Designing a minibinder for a YtkA-like domain

Target, a YtkA-like domain-containing protein from Herpetosiphon (possibly one domain of it): MLRYTQLILLSLILVSLLGCSRTPSDDPRLNISLEQTPSTMAVQTIVLSISDGATPLENAKVQIEATMTHAGMPSQIVQLEPLGAGKYQANIDFSMLGEWVLIVNVTESNGAVMQRTLPAFNIQ

Starting binder, 86 residues: SLLEEYEELEEELEDRIEDHQEKMQEYFAKSVEYILDRARREGSPAAFRAAVLRIADAGEFYQDQFEAAVEHYEDEFEAEVAALLQ

Predicted starting complex, target first:
């Protein structure tokens, strides 16, 4: 009797621990902006400005997942290089026409992680 | 000379088309890998039948993309030639 109760409690604890392992969520504290929305079919330089309030976010690891909204499309995953003043840069190949989305992953120096999907845009 | 400049534009057009075809072939291969990896993880005959349909859809999508890109590059070429001949 008590044996099964202990097993049920252990199972609930294990489920709770698995529930603590979740995908990064948005952090509304951070302001993320794309300096120029891409619009042409070309390799284009993407610059993100990231700030905590009015303070530029320095020394973060920033990654973009660039993909089309069409099903079955592979993603381009790129690491952005810091430019200073909270700006981060990479080149992305926009070689397909249609609707694109950028998913931004930010890892701060303290280990905090967050993910934000930017508004979709069209390449034409 | 105008002839040399025209021929350079023509070569550039051909190079852009060829490069774009190579990109579409690469993306198609990646899509096939992704689709088959998903089907293999599920392992059912139904998953593989769905994968065949998704691969066909991906092929059609990349062909359509290539055709649109060619039209785009040809339009740019025509504009460049028109500017050259002014």
């Amino acid at each position: 009797m008590l044996r099964y109760t202990q097993l049920i409690l252990l199972s609930l604890i294990l489920v709770s621990l698995l529930g603590c392992s979740r995908t990064p969520s948005d952090d509304p504290r951070l302001n993320i902006s794309l300096e120029q929305t891409p619009s042409t079919m070309a390799v284009q330089t993407i610059v993100l400005s990231i700030s905590d309030g009015a303070t530029p976010l320095e020394n973060a690891k920033v990654q973009i997942e660039a993909t089309m909204t069409h099903a079955g499309m592979p993603s381009q995953i790129v690491q952005l290089e810091p430019l200073g003043a909270g700006k981060y840069q990479a080149n992305i190949d926009f070689s397909m026409l249609g609707e694109w989305v950028l998913i931004v992953n930010v890892t701060e120096s303290n280990g905090a992680v967050m993910q934000r999907t930017l508004p979709a845009f069209n390449i034409q | 000379s105008l002839l040399e400049e025209y021929e350079e534009l023509e070569e550039e057009l051909e190079d852009r088309i060829e490069d774009h075809q190579e990109k579409m072939q690469e993306y198609f291969a990646k899509s096939v890998e992704y689709i088959l990896d998903r089907a293999r993880r599920e392992g059912s005959p139904a998953a593989f039948r769905a994968a065949v349909l998704r691969i066909a859809d991906a092929g059609e999508f990349y062909q359509d993309q290539f055709e649109a890109a060619v039209e785009h590059y040809e339009d740019e070429f025509e504009a460049e030639v028109a500017a050259l001949l002014q």

The site lies mostly in target loops. It offers hydrophobic side chains (Met41, Met73, Pro74, Met96 and Leu97) alongside His70, Gly72 and Ser95, while strands contribute Met68 and Asp93. The starting binder meets it with two helices: helix 1 presents His20, Lys23, Met24, Tyr27, Lys30 and Ser31, and helix 2 presents Phe61, Tyr62, Gln65, Ala69, His72 and Tyr73.

All structures and binding outcomes here are computational estimates, and none has been measured. Each variant is made from, and compared with, the best design so far, called the parent.

1. Binder His20, on helix 1, rests against target Met41 and Ser95 and hydrogen-bonds to the Ser95 backbone. What does H20L do? Result: Predicted affinity falls, and the starting design remains the parent. The variant cannot be placed reliably on the target, so its contacts are unknown. Leucine has neither the flat ring nor the polar nitrogens of histidine, and either loss may matter.

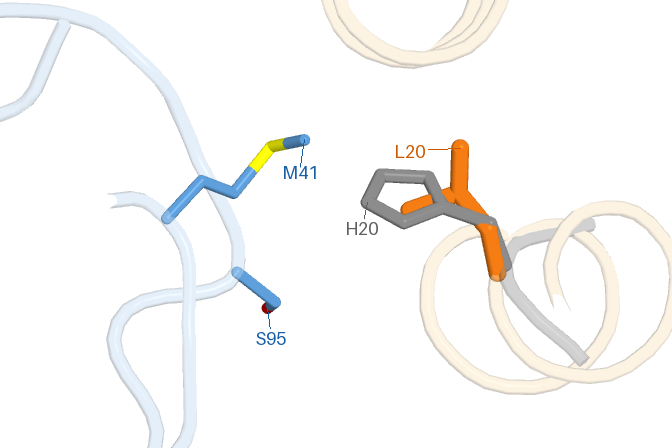
H20L overlaid on the parent's pose near target Met41 and Ser95, with the old side chain gray, the new one orange and target residues blue. Here and below, any dashes link polar atoms that lie close in one sampled model; a bond that most other predictions lack is treated as absent in the text.

2. Binder Tyr27 lies against target Pro74 and Met96, while binder Arg54 has no stable contact. How does Y27W/R54E fare? Result: The modelled interface improves, and this variant becomes the parent. Trp27 keeps both contacts and reaches target Gln76, Glu54 grazes target Ala71 and Gly72, and binder Tyr34 now meets target Pro74. The larger ring plausibly covers more surface, though the two edits share the credit.

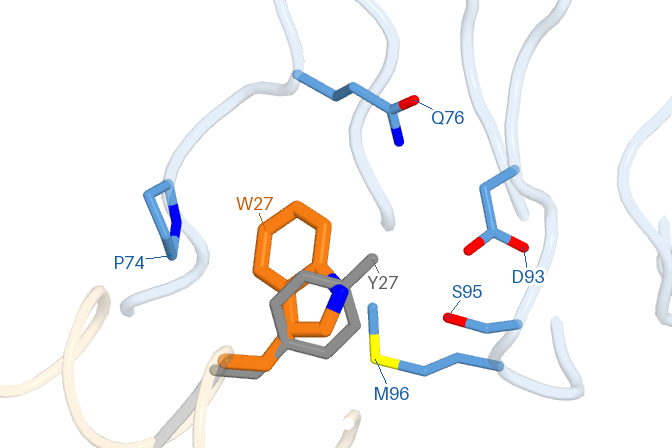
Y27W with target Pro74, Gln76, Asp93, Ser95 and Met96.

3. On helix 2, binder His72 sits against target Met41. What follows from H72Q? Result: Predicted affinity rises, and Gln72 is carried forward. It makes only light contact with target Met41, Leu97 and Gln124. A flexible chain may suit this spot better than a ring, but the contacts alone do not explain the gain.

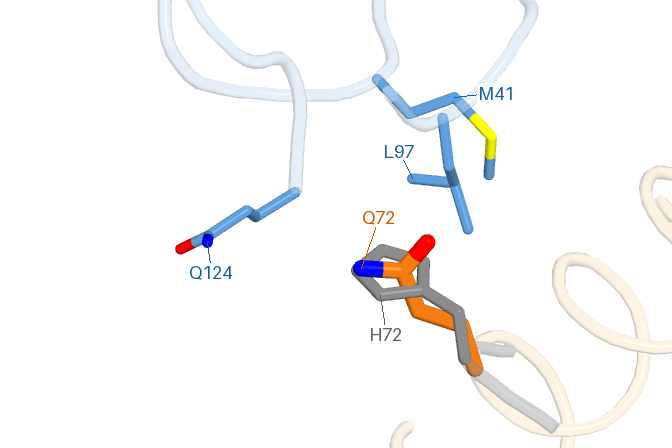
H72Q beside target Met41, Leu97 and Gln124.

4. Binder His20 contacts target Met41 and Ser95, and binder Gln72 brushes target Met41, Leu97 and Gln124. What happens with H20N/Q72Y? Result: The variant is predicted to bind more weakly and is set aside. Asn20 keeps the hydrogen bond to the target Ser95 backbone but loses histidine's packing, while Tyr72 presses more closely on the neighbors glutamine had. The cost could lie in the lost packing, the return of a ring at binder position 72, or both.

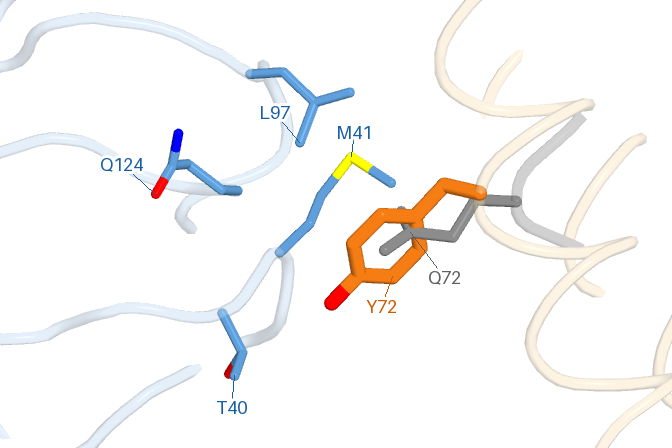
Q72Y among target Thr40, Met41, Leu97 and Gln124.

5. Binder Gln65 lies against target Met96 and Leu97 and hydrogen-bonds to the Leu97 backbone, while binder His20 still meets target Met41 and Ser95. How does H20L/Q65N compare? Result: Predicted affinity decreases, so the parent stays. Asn65 preserves glutamine's interactions, but Leu20 only skims target Ser95. Binder Lys30 gains contact with target Pro74, as do binder Ser31 and Ile35 with target Gly72. Losing histidine seems the likelier cause, since H20L is also unfavorable alone.

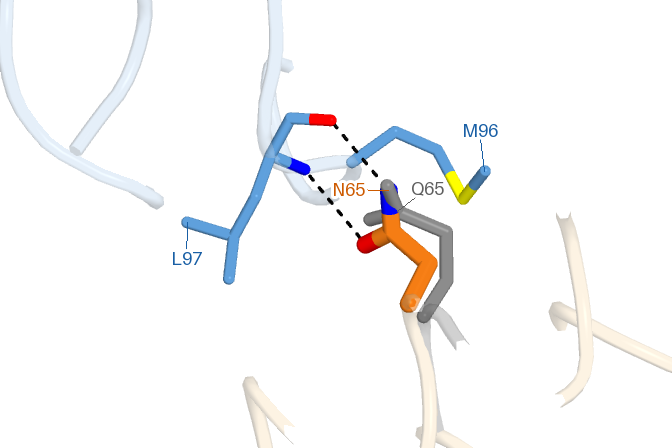
Q65N with target Met96 and Leu97.

6. Binder Lys30 lightly touches target Pro74, and binder Tyr62 leans on target Met73 and Met96. What is the effect of K30F/Y62L? Result: The modelled interface deteriorates, and neither edit is kept. Phe30 still only grazes target Pro74, and Leu62 retains just target Met73. Binder Trp27 gains a hydrogen bond to target Ser95, and binder Ser31 and Ile35 engage target Gly72. A poorly buried phenylalanine or an ill-fitting leucine could be responsible.

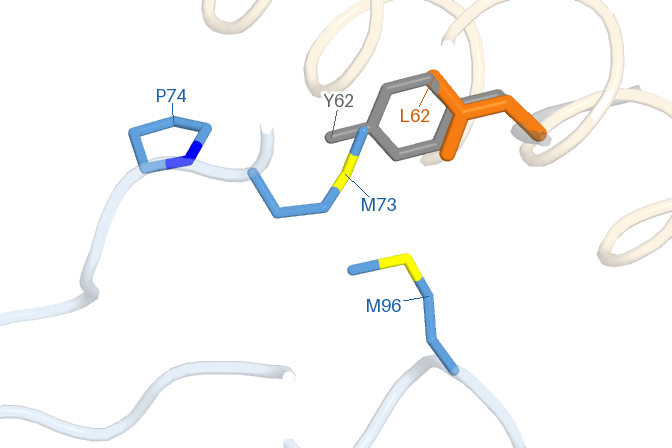
Y62L near target Met73, Pro74 and Met96.

7. Binder Tyr34 covers target Gly72 and Pro74, while binder Gln65 engages target Met96 and Leu97. Where does Y34M/Q65N lead? Result: This variant is predicted to bind more tightly and becomes the parent. Met34 lies against target Gly72 and Met73, and Asn65 keeps glutamine's packing and backbone hydrogen bond. Binder Lys30 settles on target Pro74 and binder Ser31 bonds to the target Gly72 backbone, although binder His20 loses its packing against target Ser95. Flexible methionine may help helix 1 fit the loop, but neither edit is tested alone.

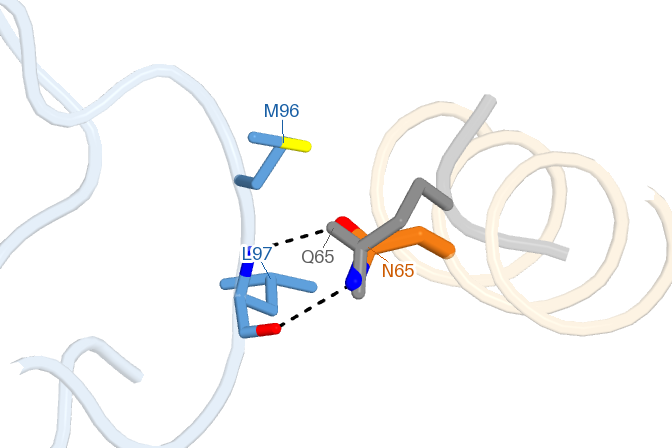
Q65N, one edit of Y34M/Q65N, beside target Met96 and Leu97.

8. Binder Asp57, on helix 2, makes glancing contact with target His70. What does D57H change? Result: Predicted affinity falls, and Asp57 stays. His57 touches the same residue just as lightly, so the contacts offer no explanation. Losing the negative charge may play a part.

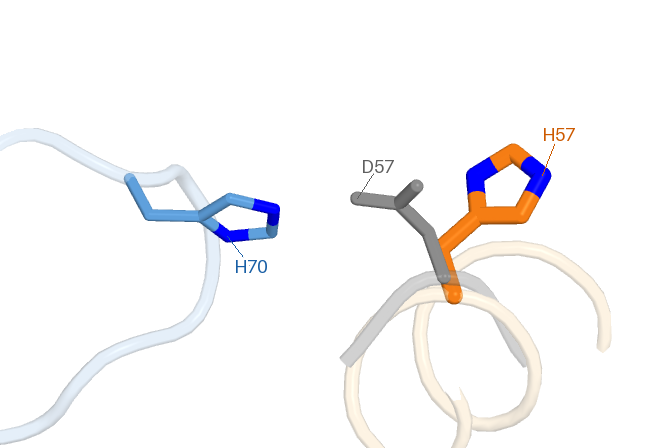
D57H next to target His70.

9. Binder Glu54 grazes target Gly72, and binder Phe61 nestles among target Met68, His70 and Met73. How does E54H/F61S fare? Result: The modelled interface deteriorates sharply, and the parent is retained. No dependable bound arrangement emerges. Replacing a large hydrophobic ring with small, polar serine is the likely cause, though E54H may contribute.

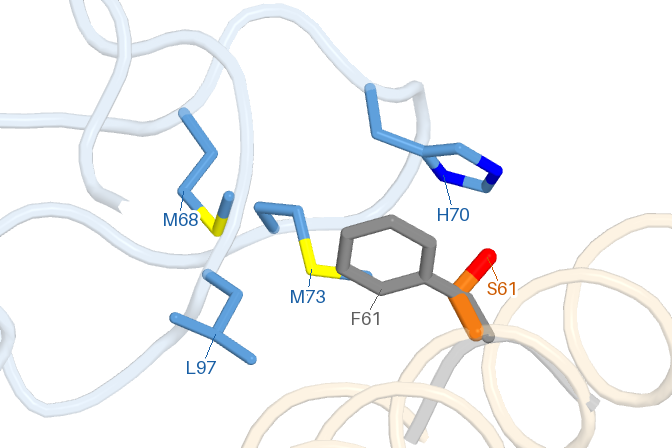
F61S overlaid on the parent's pose, with target Met68, His70, Met73 and Leu97.

10. What if F61Y adds a hydroxyl to that binder ring, which contacts target Met68, His70 and Met73? Result: Predicted affinity is about the same, and the parent keeps Phe61. Tyr61 holds those contacts and adds target Met96, while binder Trp27 trades target Gln76 for Trp100. The shared aromatic ring appears to do the work, and the hydroxyl seems merely tolerated.

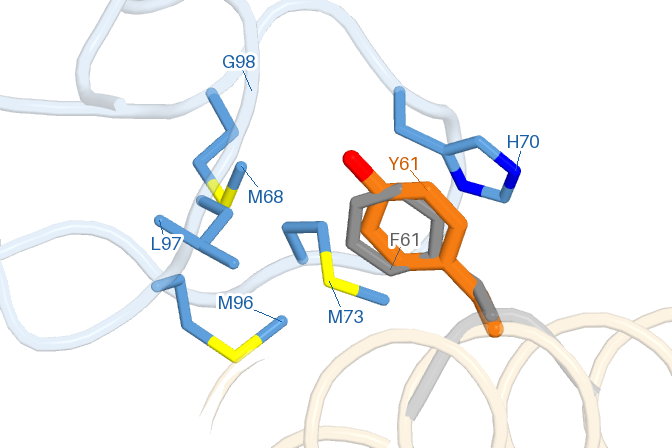
F61Y among target Met68, His70, Met73, Met96, Leu97 and Gly98.

11. Binder Gln72 sits loosely beside target Met41, Leu97 and Gln124. Does Q72M make a difference? Result: The modelled interface is essentially unchanged, so Gln72 remains. Met72 brushes the same residues. With so little contact, a more hydrophobic chain of similar size probably has little to gain.

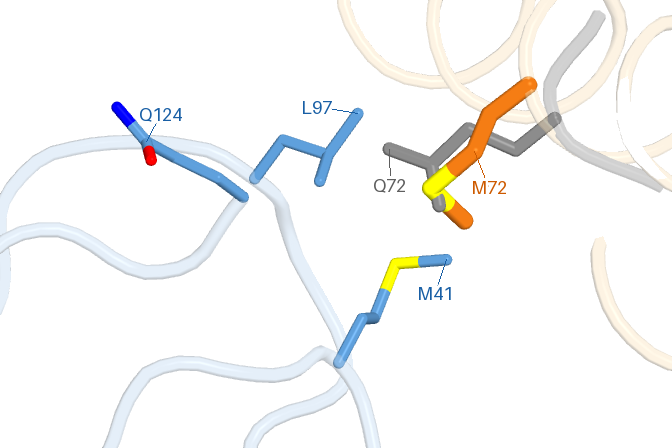
Q72M with target Met41, Leu97 and Gln124.

12. Binder Ala58 just reaches target Met73, and binder Phe61, a helical turn away, contacts target Met68, His70 and Met73. What comes of A58G/F61A? Result: Predicted affinity decreases steeply, and both edits are dropped. The binder's placement is too uncertain to assign contacts. Alanine presumably leaves the ring's space empty, and glycine may also loosen the helix.

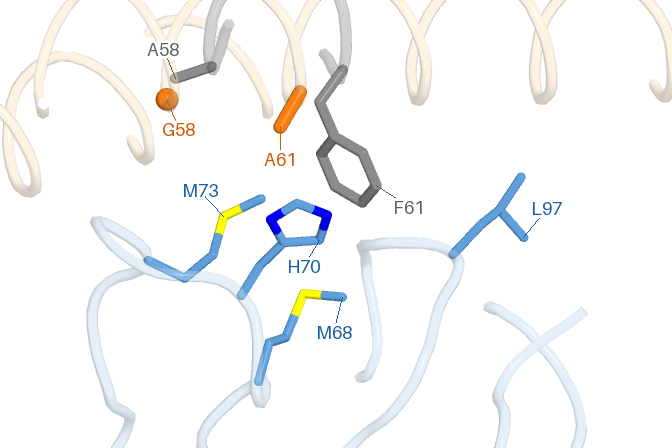
A58G/F61A near target Met68, His70, Met73 and Leu97.

13. F61M puts a flexible hydrophobic chain where the binder's ring meets target Met68, His70 and Met73. How does it compare? Result: The variant is predicted to bind far more weakly, so Phe61 stays. Met61 contacts target His70, Met73 and Met96 but misses Met68, while binder Met34 gains target Pro74. Hydrophobicity alone seems insufficient, and the ring's shape and reach toward target Met68 probably matter.

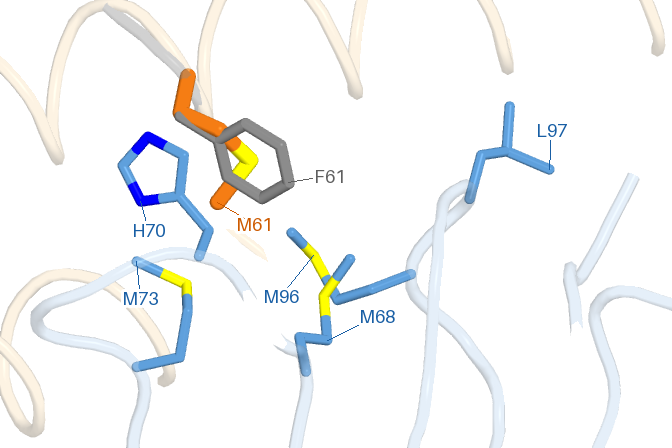
F61M with target Met68, His70, Met73, Met96 and Leu97.

14. Binder Ile35, on helix 1, skims target Gly72. What does shortening it with I35V do? Result: Predicted affinity holds roughly steady, and the parent is unchanged. Val35 makes the same faint contact, and binder Glu54 sits more closely against target Gly72. Isoleucine's extra carbon appears to contribute little here.

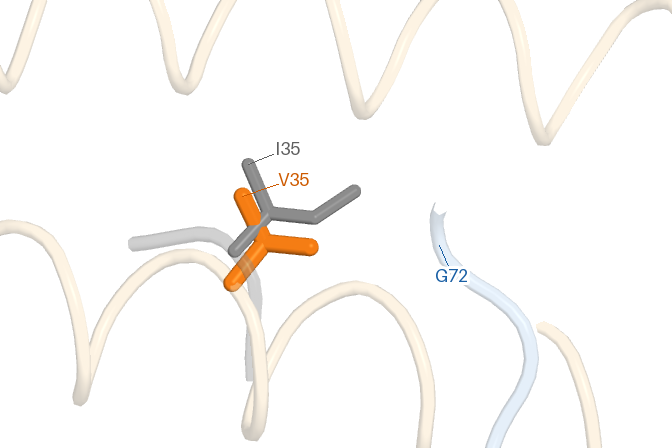
I35V beside target Gly72.

15. Binder Tyr62 rests on target Met73 and Met96. What happens with Y62I? Result: Predicted affinity increases, making this the new parent. Ile62 itself contacts only target Met73, but binder Trp27 gives up target Gln76 and gains Met68, Met73 and a hydrogen bond to Ser95. The smaller side chain may let tryptophan settle further into the site. Leu62 in variant 6 also loses target Met96, so the opposite outcome there may reflect its different branching, the accompanying K30F or the different parent.

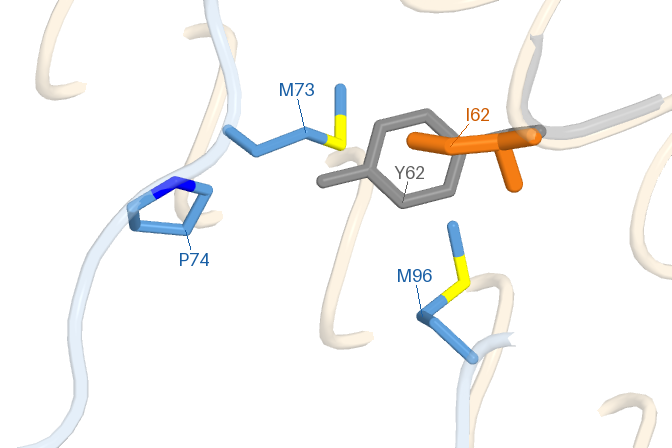
Y62I with target Met73, Pro74 and Met96.

16. Binder Phe61 now contacts target Met68, His70, Met73 and Met96, and binder Tyr73 lies on target Met41. How does F61L/Y73L fare? Result: The modelled interface deteriorates greatly, and neither edit is kept. Leu61 misses target Met68 and Leu73 has no lasting contact, although binder His20 and Met24 gain packing against target Ser95. Removing either aromatic ring could account for the decline.

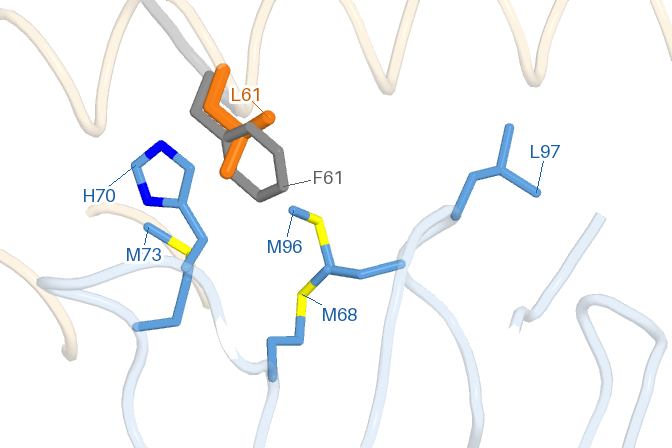
F61L, one edit of F61L/Y73L, among target Met68, His70, Met73, Met96 and Leu97.

17. Binder His20 now rests only on target Met41. Binder Trp27 spans target Met68, Met73, Pro74, Met96 and Trp100 and hydrogen-bonds to Ser95. What does H20L/W27K do? Result: Predicted affinity falls, and the parent stands. Lys27 bonds to target Ser95 but packs only against Met96, Leu20 grazes target Ser95, and binder Met34 loses target Met73 and Pro74. A narrow, charged chain probably cannot replace the broad ring, though H20L is unfavorable alone and clouds the comparison.

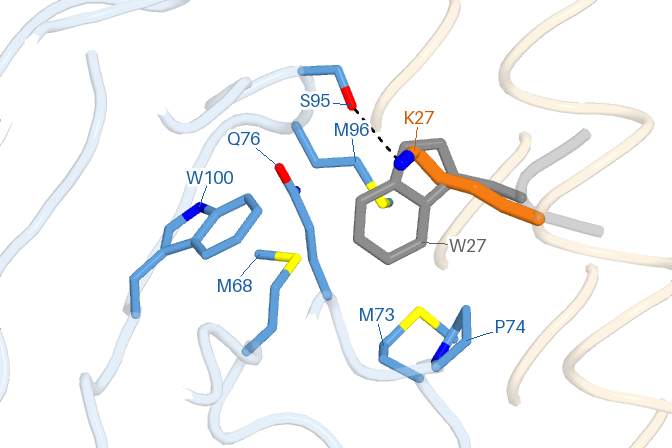
W27K with target Met68, Met73, Pro74, Gln76, Ser95, Met96 and Trp100.

18. Binder Lys23 forms a salt bridge with target Asp93. What is the effect of K23A? Result: The variant is predicted to bind more weakly, and Lys23 is retained. Ala23 makes no consistent contact, and binder Met34 loses target Pro74. The charge pair likely provides useful attraction beside the hydrophobic patch.

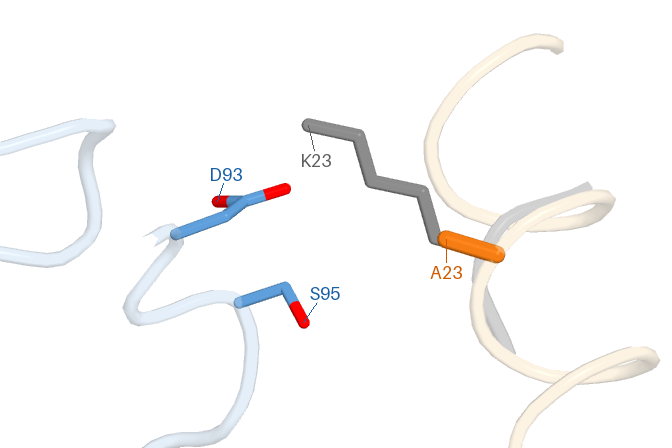
K23A near target Asp93 and Ser95.

19. Binder Phe61 meets target Met68, His70, Met73 and Met96. What does F61L do with binder Tyr73 left in place? Result: Predicted affinity decreases sharply, and the edit is dropped. Leu61 loses target Met68 while keeping the other contacts, again suggesting that an aliphatic chain cannot fill the ring's space. This edit could by itself explain variant 16, leaving the value of binder Tyr73 unresolved. Binder Met24 gains contact with target Ser95, apparently without compensating.

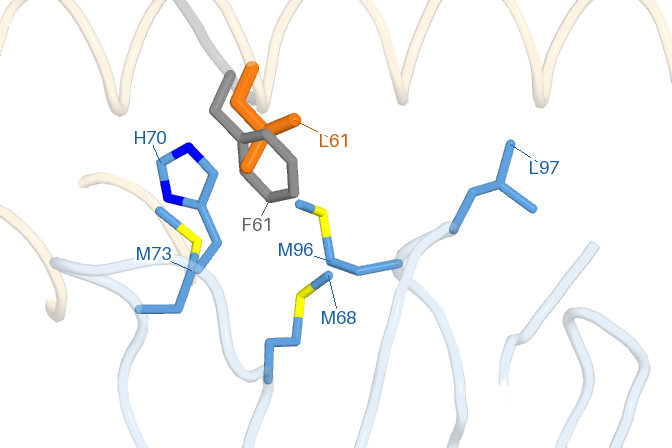
F61L with target Met68, His70, Met73, Met96 and Leu97.

The best design overall is variant 15, which carries Y27W/Y34M/R54E/Y62I/Q65N/H72Q and is predicted to bind far more tightly than the start, with a confidently modelled interface.

Final binder: SLLEEYEELEEELEDRIEDHQEKMQEWFAKSVEMILDRARREGSPAAFRAAVLEIADAGEFIQDNFEAAVEQYEDEFEAEVAALLQ

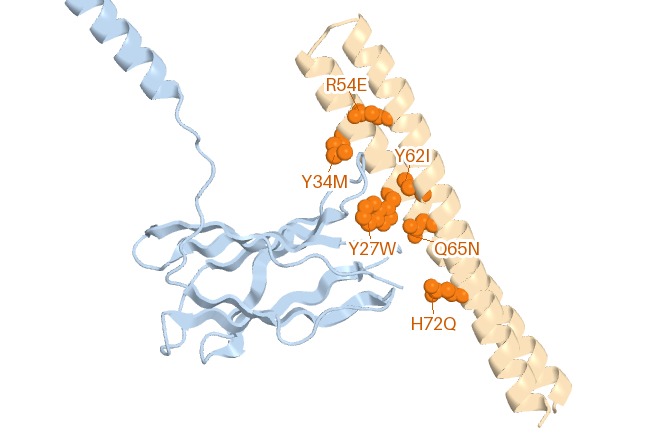
The whole final complex, with the target pale blue, the binder pale orange and side chains that differ from the start as orange spheres.

The predictions favor a binder that sets aromatic rings against the target's methionine-rich patch of Met68, Met73 and Met96. The clearest preference is at binder position 61, where phenylalanine and tyrosine serve about equally and both reach target Met68. Tryptophan at binder position 27 covers the patch and extends to target Pro74 and Trp100, though it is never edited alone. Isoleucine is favored over tyrosine at binder position 62, perhaps because it makes room for that tryptophan.

Around this core, the predictions favor binder His20 against target Met41 and a positive charge, Lys23, opposite target Asp93. Binder Met34 and Asn65 are favored as a pair, the first lying along target Gly72 to Pro74 and the second bonding to the target Leu97 backbone. Binder position 72 does best with a flexible glutamine or methionine, and position 35 accepts isoleucine or valine.

Above all, the predictions argue against small or aliphatic residues at binder position 61. They also disfavor leucine at binder position 20, histidine in place of binder Asp57, and removal of the salt bridge to target Asp93.